# Designing a minibinder against a peptidase A2 domain

The target is a peptidase A2 domain-containing protein from the Microgenomates group, possibly shown as a single domain: MIVSYKKVYIPSYNLSVLRPIVRVAIAGPKQQWIGEALLDTGADRSLFDIEVARDVGLDLSNASRQRFGGIGKDQVQVYTIDVGLGIIGMKEKVKIPIGFMENANIRALLGQEGFFDAFKITFDRRRDSIEIK

The starting design is a 74-residue minibinder: MKVTIELSAEELADLDVEDMIRDAVAKLGGKITEENIHSVSLPDRDEDGEVTAVTLYGTDNDGEDVSVEFLRRQ

Computed backbone of the complex, before any changes:
């Protein structure tokens, strides 16, 4: 499957940038969440807003817990569990570790662990294309 | 807004999220885009475990709630 980079307006700079964004479905006991996720090869792990976990009814009581360094002095709790994920437009479904965090500035981010193990991704920014296999 | 698409039992059993999104956008004739769809219900099932309904949820281009129900005929 081939998608284009998404143009994102950044109000603080008054300009738009191209970001590698895909649409995903996150599976949970209550429903599936559908939304956009940033492909981030610089992230070790996928990180989603905790509201996504709530929307799909994921039980975080047995999740791995880490504290993530916030701005300033406060740390934010991250809850990590294996989650069913699919890319809209592809048949493959995978179960990958996703960290859920309160007040995430980016609602959904896909990192190296699990996600890039499961999908071969070719970034060609010059041709405005992302190929996903 | 609530819209219903009726399908045969066979069609509903084979329906995936990509198909649901495509059919919803086509049915609503440009009132929504794929970007506006944000969730899918668990399937409703009868006593035999056969799917009877599945619903997409989203917003229209004005930001108002939309649901598109894929309902088994009969």

The site centers on a target strand running from Gln32 to Ile34, together with the preceding loop, Arg23 on another strand, and a second loop carrying Ile88 and Gly89. The binder's strand 2 pairs with the target strand, and its helix 2 rests against the second loop.

All structures and binding effects here are model predictions, and experiments might show something different. Each variant is compared with the parent sequence, meaning the best design so far.

## 1. H38F/S39W

H38F/S39W is predicted to diminish binding sharply. Both positions lie in the binder's strand 2, where His38 pairs backbone to backbone with target Ile34, and Ser39 grazes target Gln31, Gln32 and Ile34. The variant cannot be placed reliably on the target, so its new contacts are unknown. A bulky tryptophan may crowd the paired strands. The starting design remains the parent sequence.

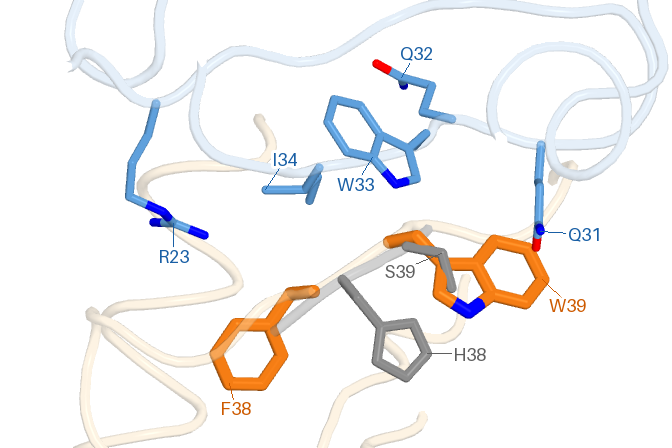
S39W and H38F are overlaid on the parent's pose near target Arg23 and Gln31 to Ile34, with old side chains gray, new ones orange and target residues blue. Only one of the repeated predictions is pictured each time, with dashes for its possible hydrogen bonds; the text goes by what most predictions agree on, which may be fewer bonds.

## 2. I37Q/H38L/V40H

With I37Q/H38L/V40H, predicted binding is greatly reduced. In the parent, the binder's loop residue Ile37 makes a backbone hydrogen bond to target Arg23. Val40, in strand 2 with His38, pairs with the backbone of target Gln32 and packs against target Ile34. No dependable binding arrangement emerges for the variant, which is dropped. Histidine may be too large and polar for position 40, although any of the changes could be responsible.

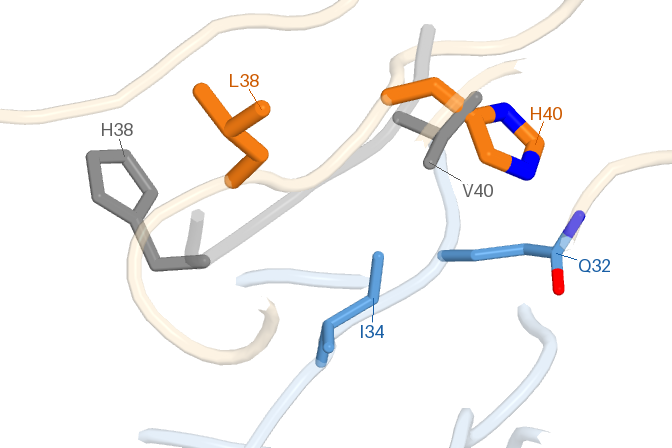
V40H and H38L are superimposed on the parent's pose beside target Gln32 and Ile34.

## 3. E34Y/H38L

Predicted binding is reduced by E34Y/H38L. The binder's loop residue Glu34 starts with a backbone hydrogen bond and a salt bridge to target Arg23. Neutral tyrosine cannot form that salt bridge, while leucine removes a polar ring from the strand facing target Ile34. Either could matter, and the model leaves the variant's position uncertain. The parent stays.

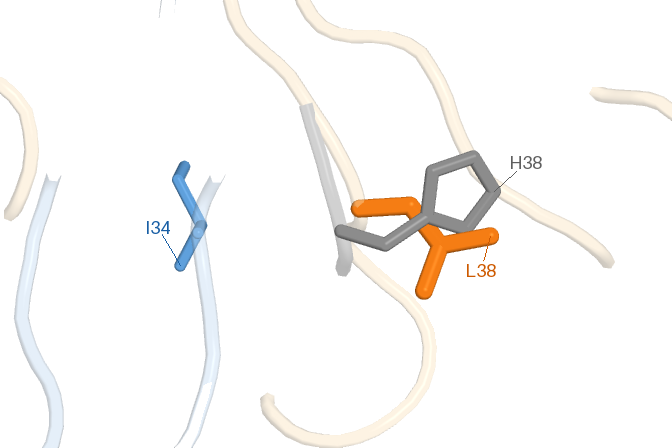
H38L is shown with target Ile34.

## 4. E18R/E35P/L42K

E18R/E35P/L42K is predicted to diminish binding. On the parent binder, Glu18 in helix 2 lies against target Gly89, and the loop residue Glu35 sits near the like-charged target Glu36. Leu42, in the loop after strand 2, packs against target Pro29, Lys30 and Gln31.

The variant has no well-defined placement and is discarded. Removing the charge at position 35 might help, but proline constrains the backbone, and Lys42 would put a positive charge near target Lys30.

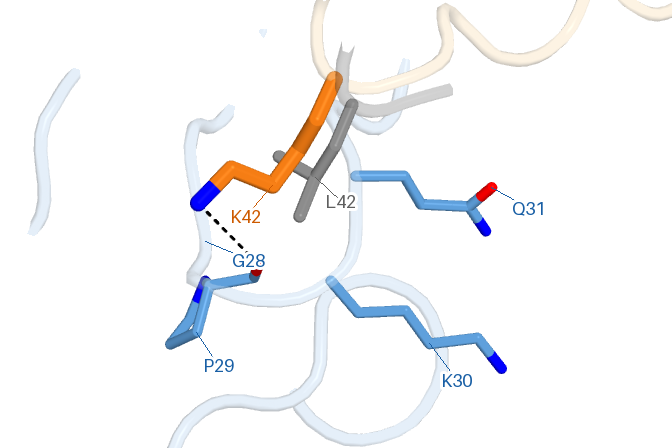
L42K appears beside the target loop from Gly28 to Gln31.

## 5. S39L/L42F/D48N

For S39L/L42F/D48N, predicted binding is much reduced. The binder's Asp48 is a loop residue without a lasting target contact, which puts more suspicion on Ser39 and Leu42. Both become larger near target Gln31, so crowding is plausible. The model settles on no trustworthy complex that could confirm this, and the parent is retained.

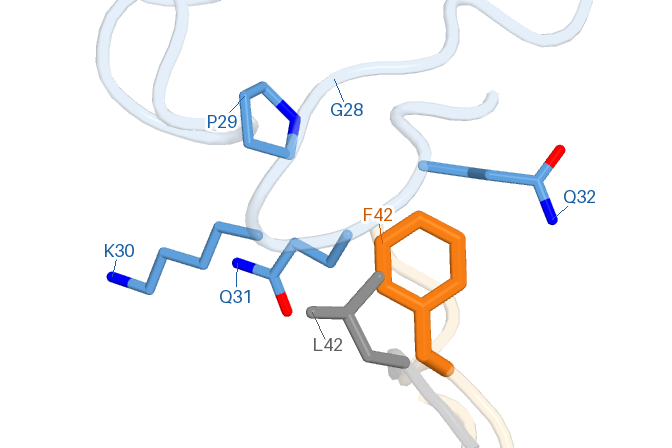
L42F is drawn against target residues Gly28 to Gln32.

## 6. I37K/S41A/L42I

I37K/S41A/L42I is predicted to diminish binding substantially, and it is set aside. In the binder's loops, Lys37 brings a positive charge toward target Arg23, and Ala41 removes the hydroxyl of a serine that brushes target Gln31. Ile42 branches closer to the backbone than leucine, which may spoil the fit against target Pro29 to Gln31. These remain inferences because the variant's placement is unresolved.

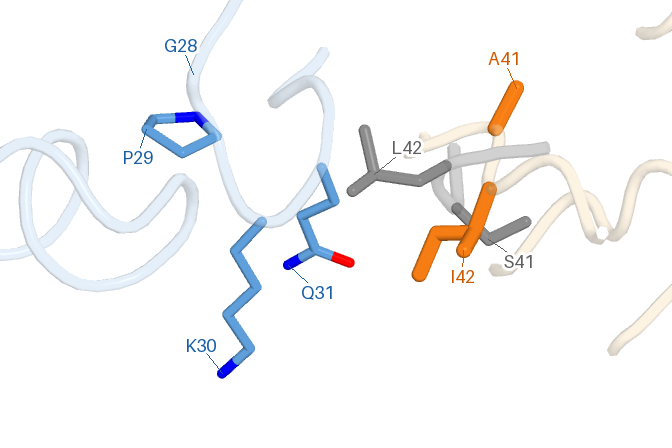
L42I and S41A are laid over the parent's pose next to target Gly28 to Gln31.

## 7. S39A/L42E

S39A/L42E leaves predicted binding reduced, with no reliable docking arrangement. The binder's Glu42 might seem a good partner for target Lys30, but it sacrifices leucine's nonpolar packing surface. Alanine at position 39 is small, so bulk alone cannot explain every setback involving that position. The serine hydroxyl may be useful, or the loss may come from position 42. The parent is kept.

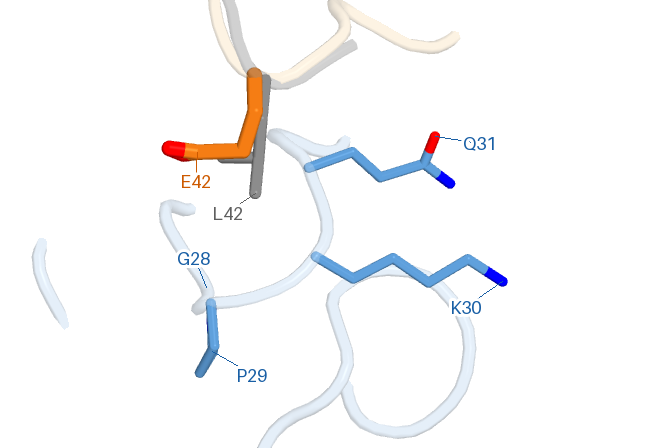
L42E is shown alongside target Gly28, Pro29, Lys30 and Gln31.

## 8. I21D/E34Y/H38M

With I21D/E34Y/H38M, predicted binding is strongly reduced. The binder's Ile21, in helix 2, packs against target Ile88, where a charged aspartate would probably be costly to bury. The variant also gives up the charge that pairs with target Arg23 and replaces His38 in the paired strand. It cannot be positioned with confidence and is not carried forward.

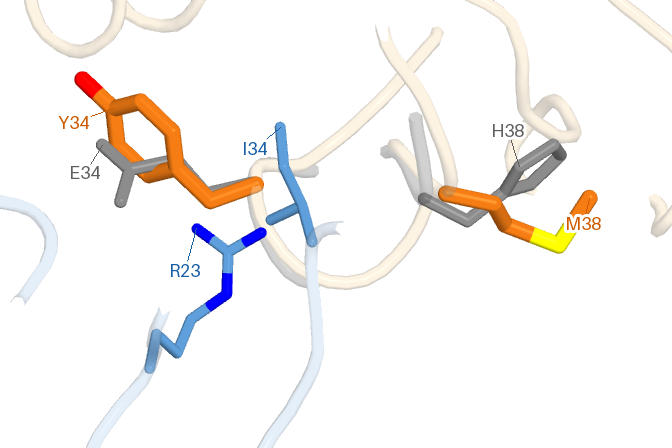
E34Y and H38M are overlaid on the parent's pose near target Arg23 and Ile34.

## 9. E18L/V40A

E18L/V40A is predicted to boost binding. Where the binder's Glu18 packed against target Gly89, Leu18 packs against both Ile88 and Gly89, a nonpolar surface that plausibly suits it. Ala40 keeps the backbone pairing with target Gln32 but loses valine's contact with target Ile34. The unfavorable approach of binder Glu35 to target Glu36 also disappears.

The gain cannot be assigned to either change alone. This variant becomes the parent sequence.

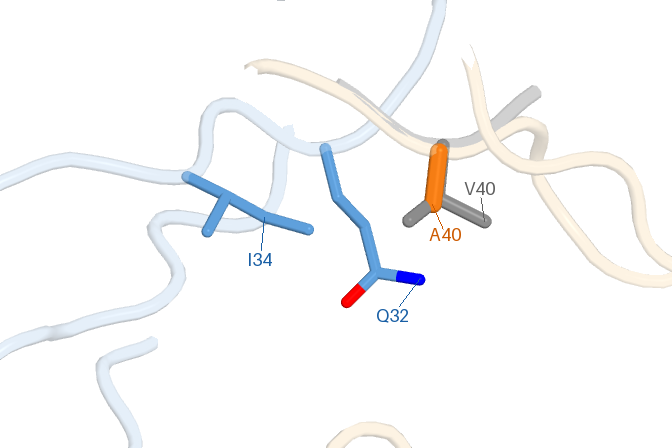
V40A is pictured with target Gln32 and Ile34.

## 10. V17M/D23A

Predicted binding is greatly improved by V17M/D23A, both in the binder's helix 2. Val17 packed against target Ile88, whereas the longer, flexible Met17 reaches both Ile88 and Ile34. It may fill space left by the smaller Ala40.

Binder position 23 has no persistent target contact before or after, though alanine could stabilize the helix. Methionine offers the more direct explanation, but it is not tested alone. Both changes enter the parent sequence.

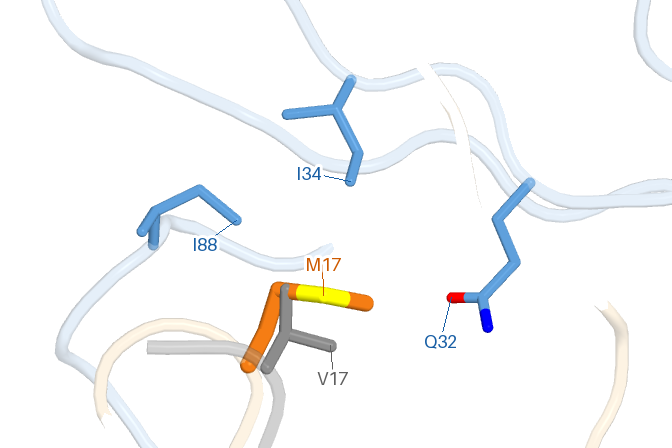
V17M is shown among target Gln32, Ile34 and Ile88.

## 11. L18M/I37R

L18M/I37R is predicted to diminish binding severely. The binder's Leu18 packs against target Ile88 and Gly89, and methionine preserves its nonpolar character. Arginine at position 37 is the more drastic change and could repel target Arg23, as the earlier lysine might have. With no credible placement for the variant, the cause stays open. The parent stands.

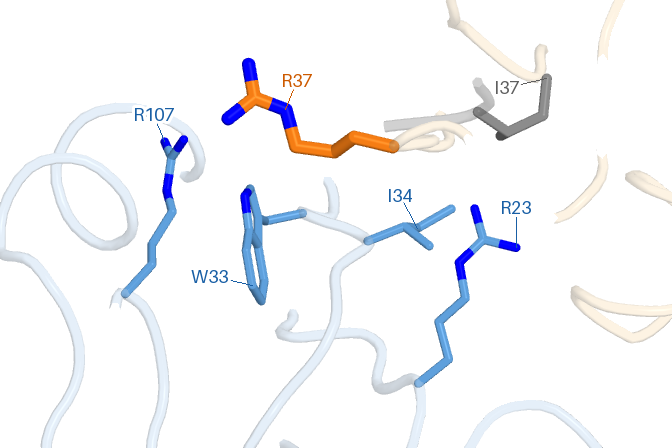
I37R is superimposed on the parent's pose near target Arg23, Trp33, Ile34 and Arg107.

## 12. L18E/I37L

For L18E/I37L, predicted binding is reduced, and the parent is retained. The binder's Glu18 still packs against target Ile88 and Gly89, and Leu37 keeps the backbone hydrogen bond to target Arg23. Binder Glu34 even regains its salt bridge to Arg23, which the current parent lacks.

The contacts alone therefore do not explain the loss. A carboxylate may be less comfortable than leucine on that nonpolar patch, or position 37 may prefer isoleucine's shape.

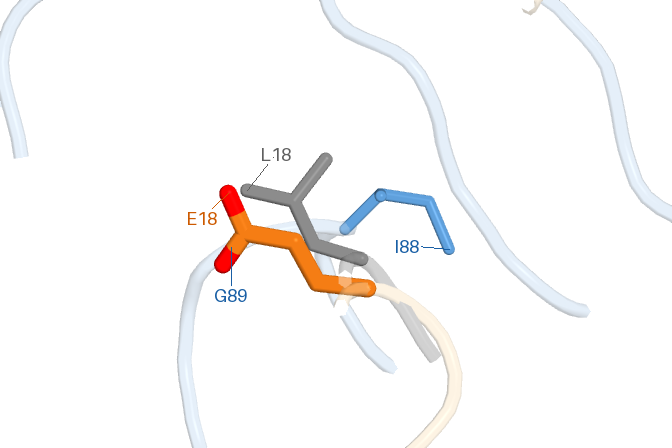
L18E is drawn beside target Ile88 and Gly89.

## 13. M20F/R22K/V54I

M20F/R22K/V54I gives improved predicted binding. Binder positions 20 and 22, in helix 2, have no sustained contact with the target in either design. In strand 3, Ile54 just reaches target Gln32, which Val54 did not steadily touch. So light a contact explains little, and better packing within the binder is another possibility. All three changes pass into the parent sequence.

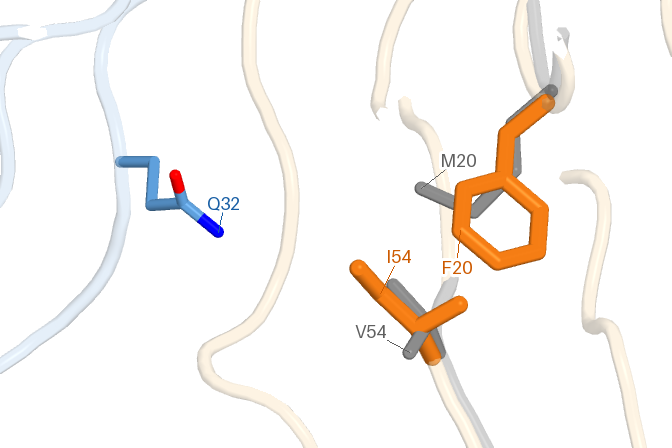
V54I and M20F are displayed with target Gln32.

## 14. L18H/E34D/H38F

With L18H/E34D/H38F, predicted binding is heavily reduced. The binder's His18 still lies against target Ile88 and Gly89, Asp34 keeps the backbone hydrogen bond to target Arg23, and Phe38 stays paired with target Ile34.

These preserved contacts give no clear reason for the drop. Polar histidine may suit the Ile88 patch poorly, much as glutamate may, but the other changes could contribute. The variant is rejected.

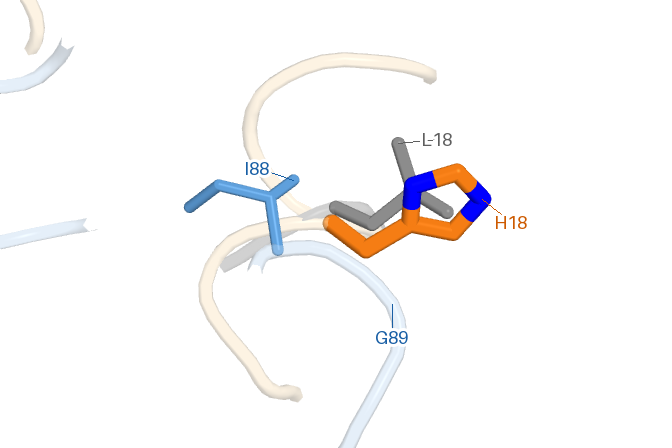
L18H is shown facing target Ile88 and Gly89.

## 15. E34D/I37G

E34D/I37G is predicted to diminish binding by a large margin. Both binder residues lie in the loop before strand 2 and make backbone hydrogen bonds to target Arg23 in the parent. Such bonds can depend on side chains holding the loop in shape, and a shorter acid together with a flexible glycine may loosen it. The model finds no convincing placement, and the parent stays.

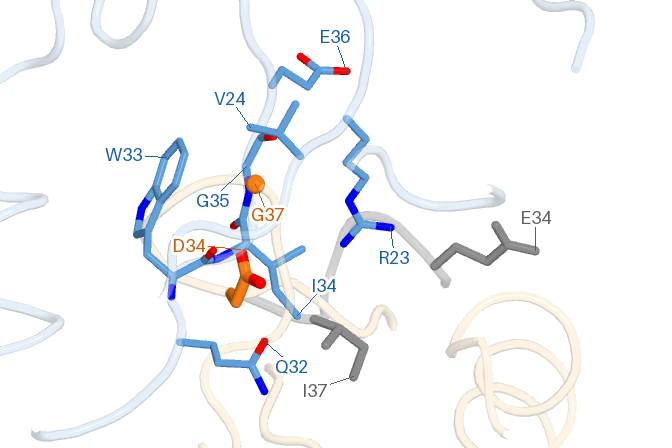
I37G and E34D are laid over the parent's pose near target Arg23, Val24 and Gln32 to Glu36.

## 16. S39V/S41T/P43E

Predicted binding is markedly reduced by S39V/S41T/P43E. In the parent binder, Ser39 lightly touches target Gln31, Gln32, Ile34 and Asp55. Ser41 makes a backbone hydrogen bond to target Gln32, which Pro43 also brushes. Branched side chains may disturb this close approach, and losing proline may relax the loop. The variant's position is too uncertain to tell, and it is dropped.

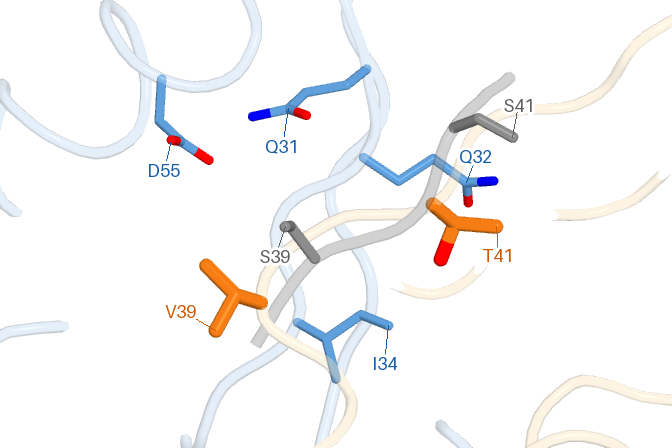
S39V and S41T are overlaid on the parent's pose beside target Gln31, Gln32, Ile34 and Asp55.

## The final design

The best design overall is variant 13: MKVTIELSAEELADLDMLDFIKAAVAKLGGKITEENIHSASLPDRDEDGEVTAITLYGTDNDGEDVSVEFLRRQ

It carries V17M/E18L/M20F/R22K/D23A/V40A/V54I. Its predicted binding is greatly improved over the start, and its interface is modelled with confidence. That interface also includes a backbone hydrogen bond from Asp14, in the binder's helix 1, to target Lys91.

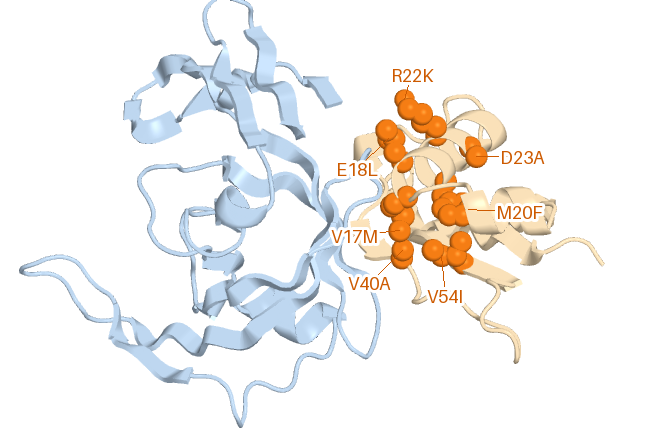
The final complex shows the target in pale blue and the binder in pale orange, with side chains that differ from the start as orange spheres.

## What this target wants from a binder

The predictions favor backbone pairing supported by nonpolar packing. Binder positions 38 and 40 pair with target Ile34 and Gln32, and Ser41 adds a hydrogen bond to Gln32. On helix 2, the favored residues are a long, nonpolar methionine at 17, reaching target Ile34 and Ile88, and leucine at 18, covering Ile88 and Gly89. A small alanine at 40 accompanies them.

The predictions also favor keeping the binder's Glu34 and Ile37 beside target Arg23, His38 and Ser39 in the strand, and Leu42 against target Pro29 to Gln31. Every variant altering one of these fares worse, even when the substitution is conservative. Because changes always come in combination, these preferences are provisional. With that caution, the predictions argue against charged or polar side chains facing target Ile88, positive charge near target Arg23, and added bulk at binder positions 39 to 42.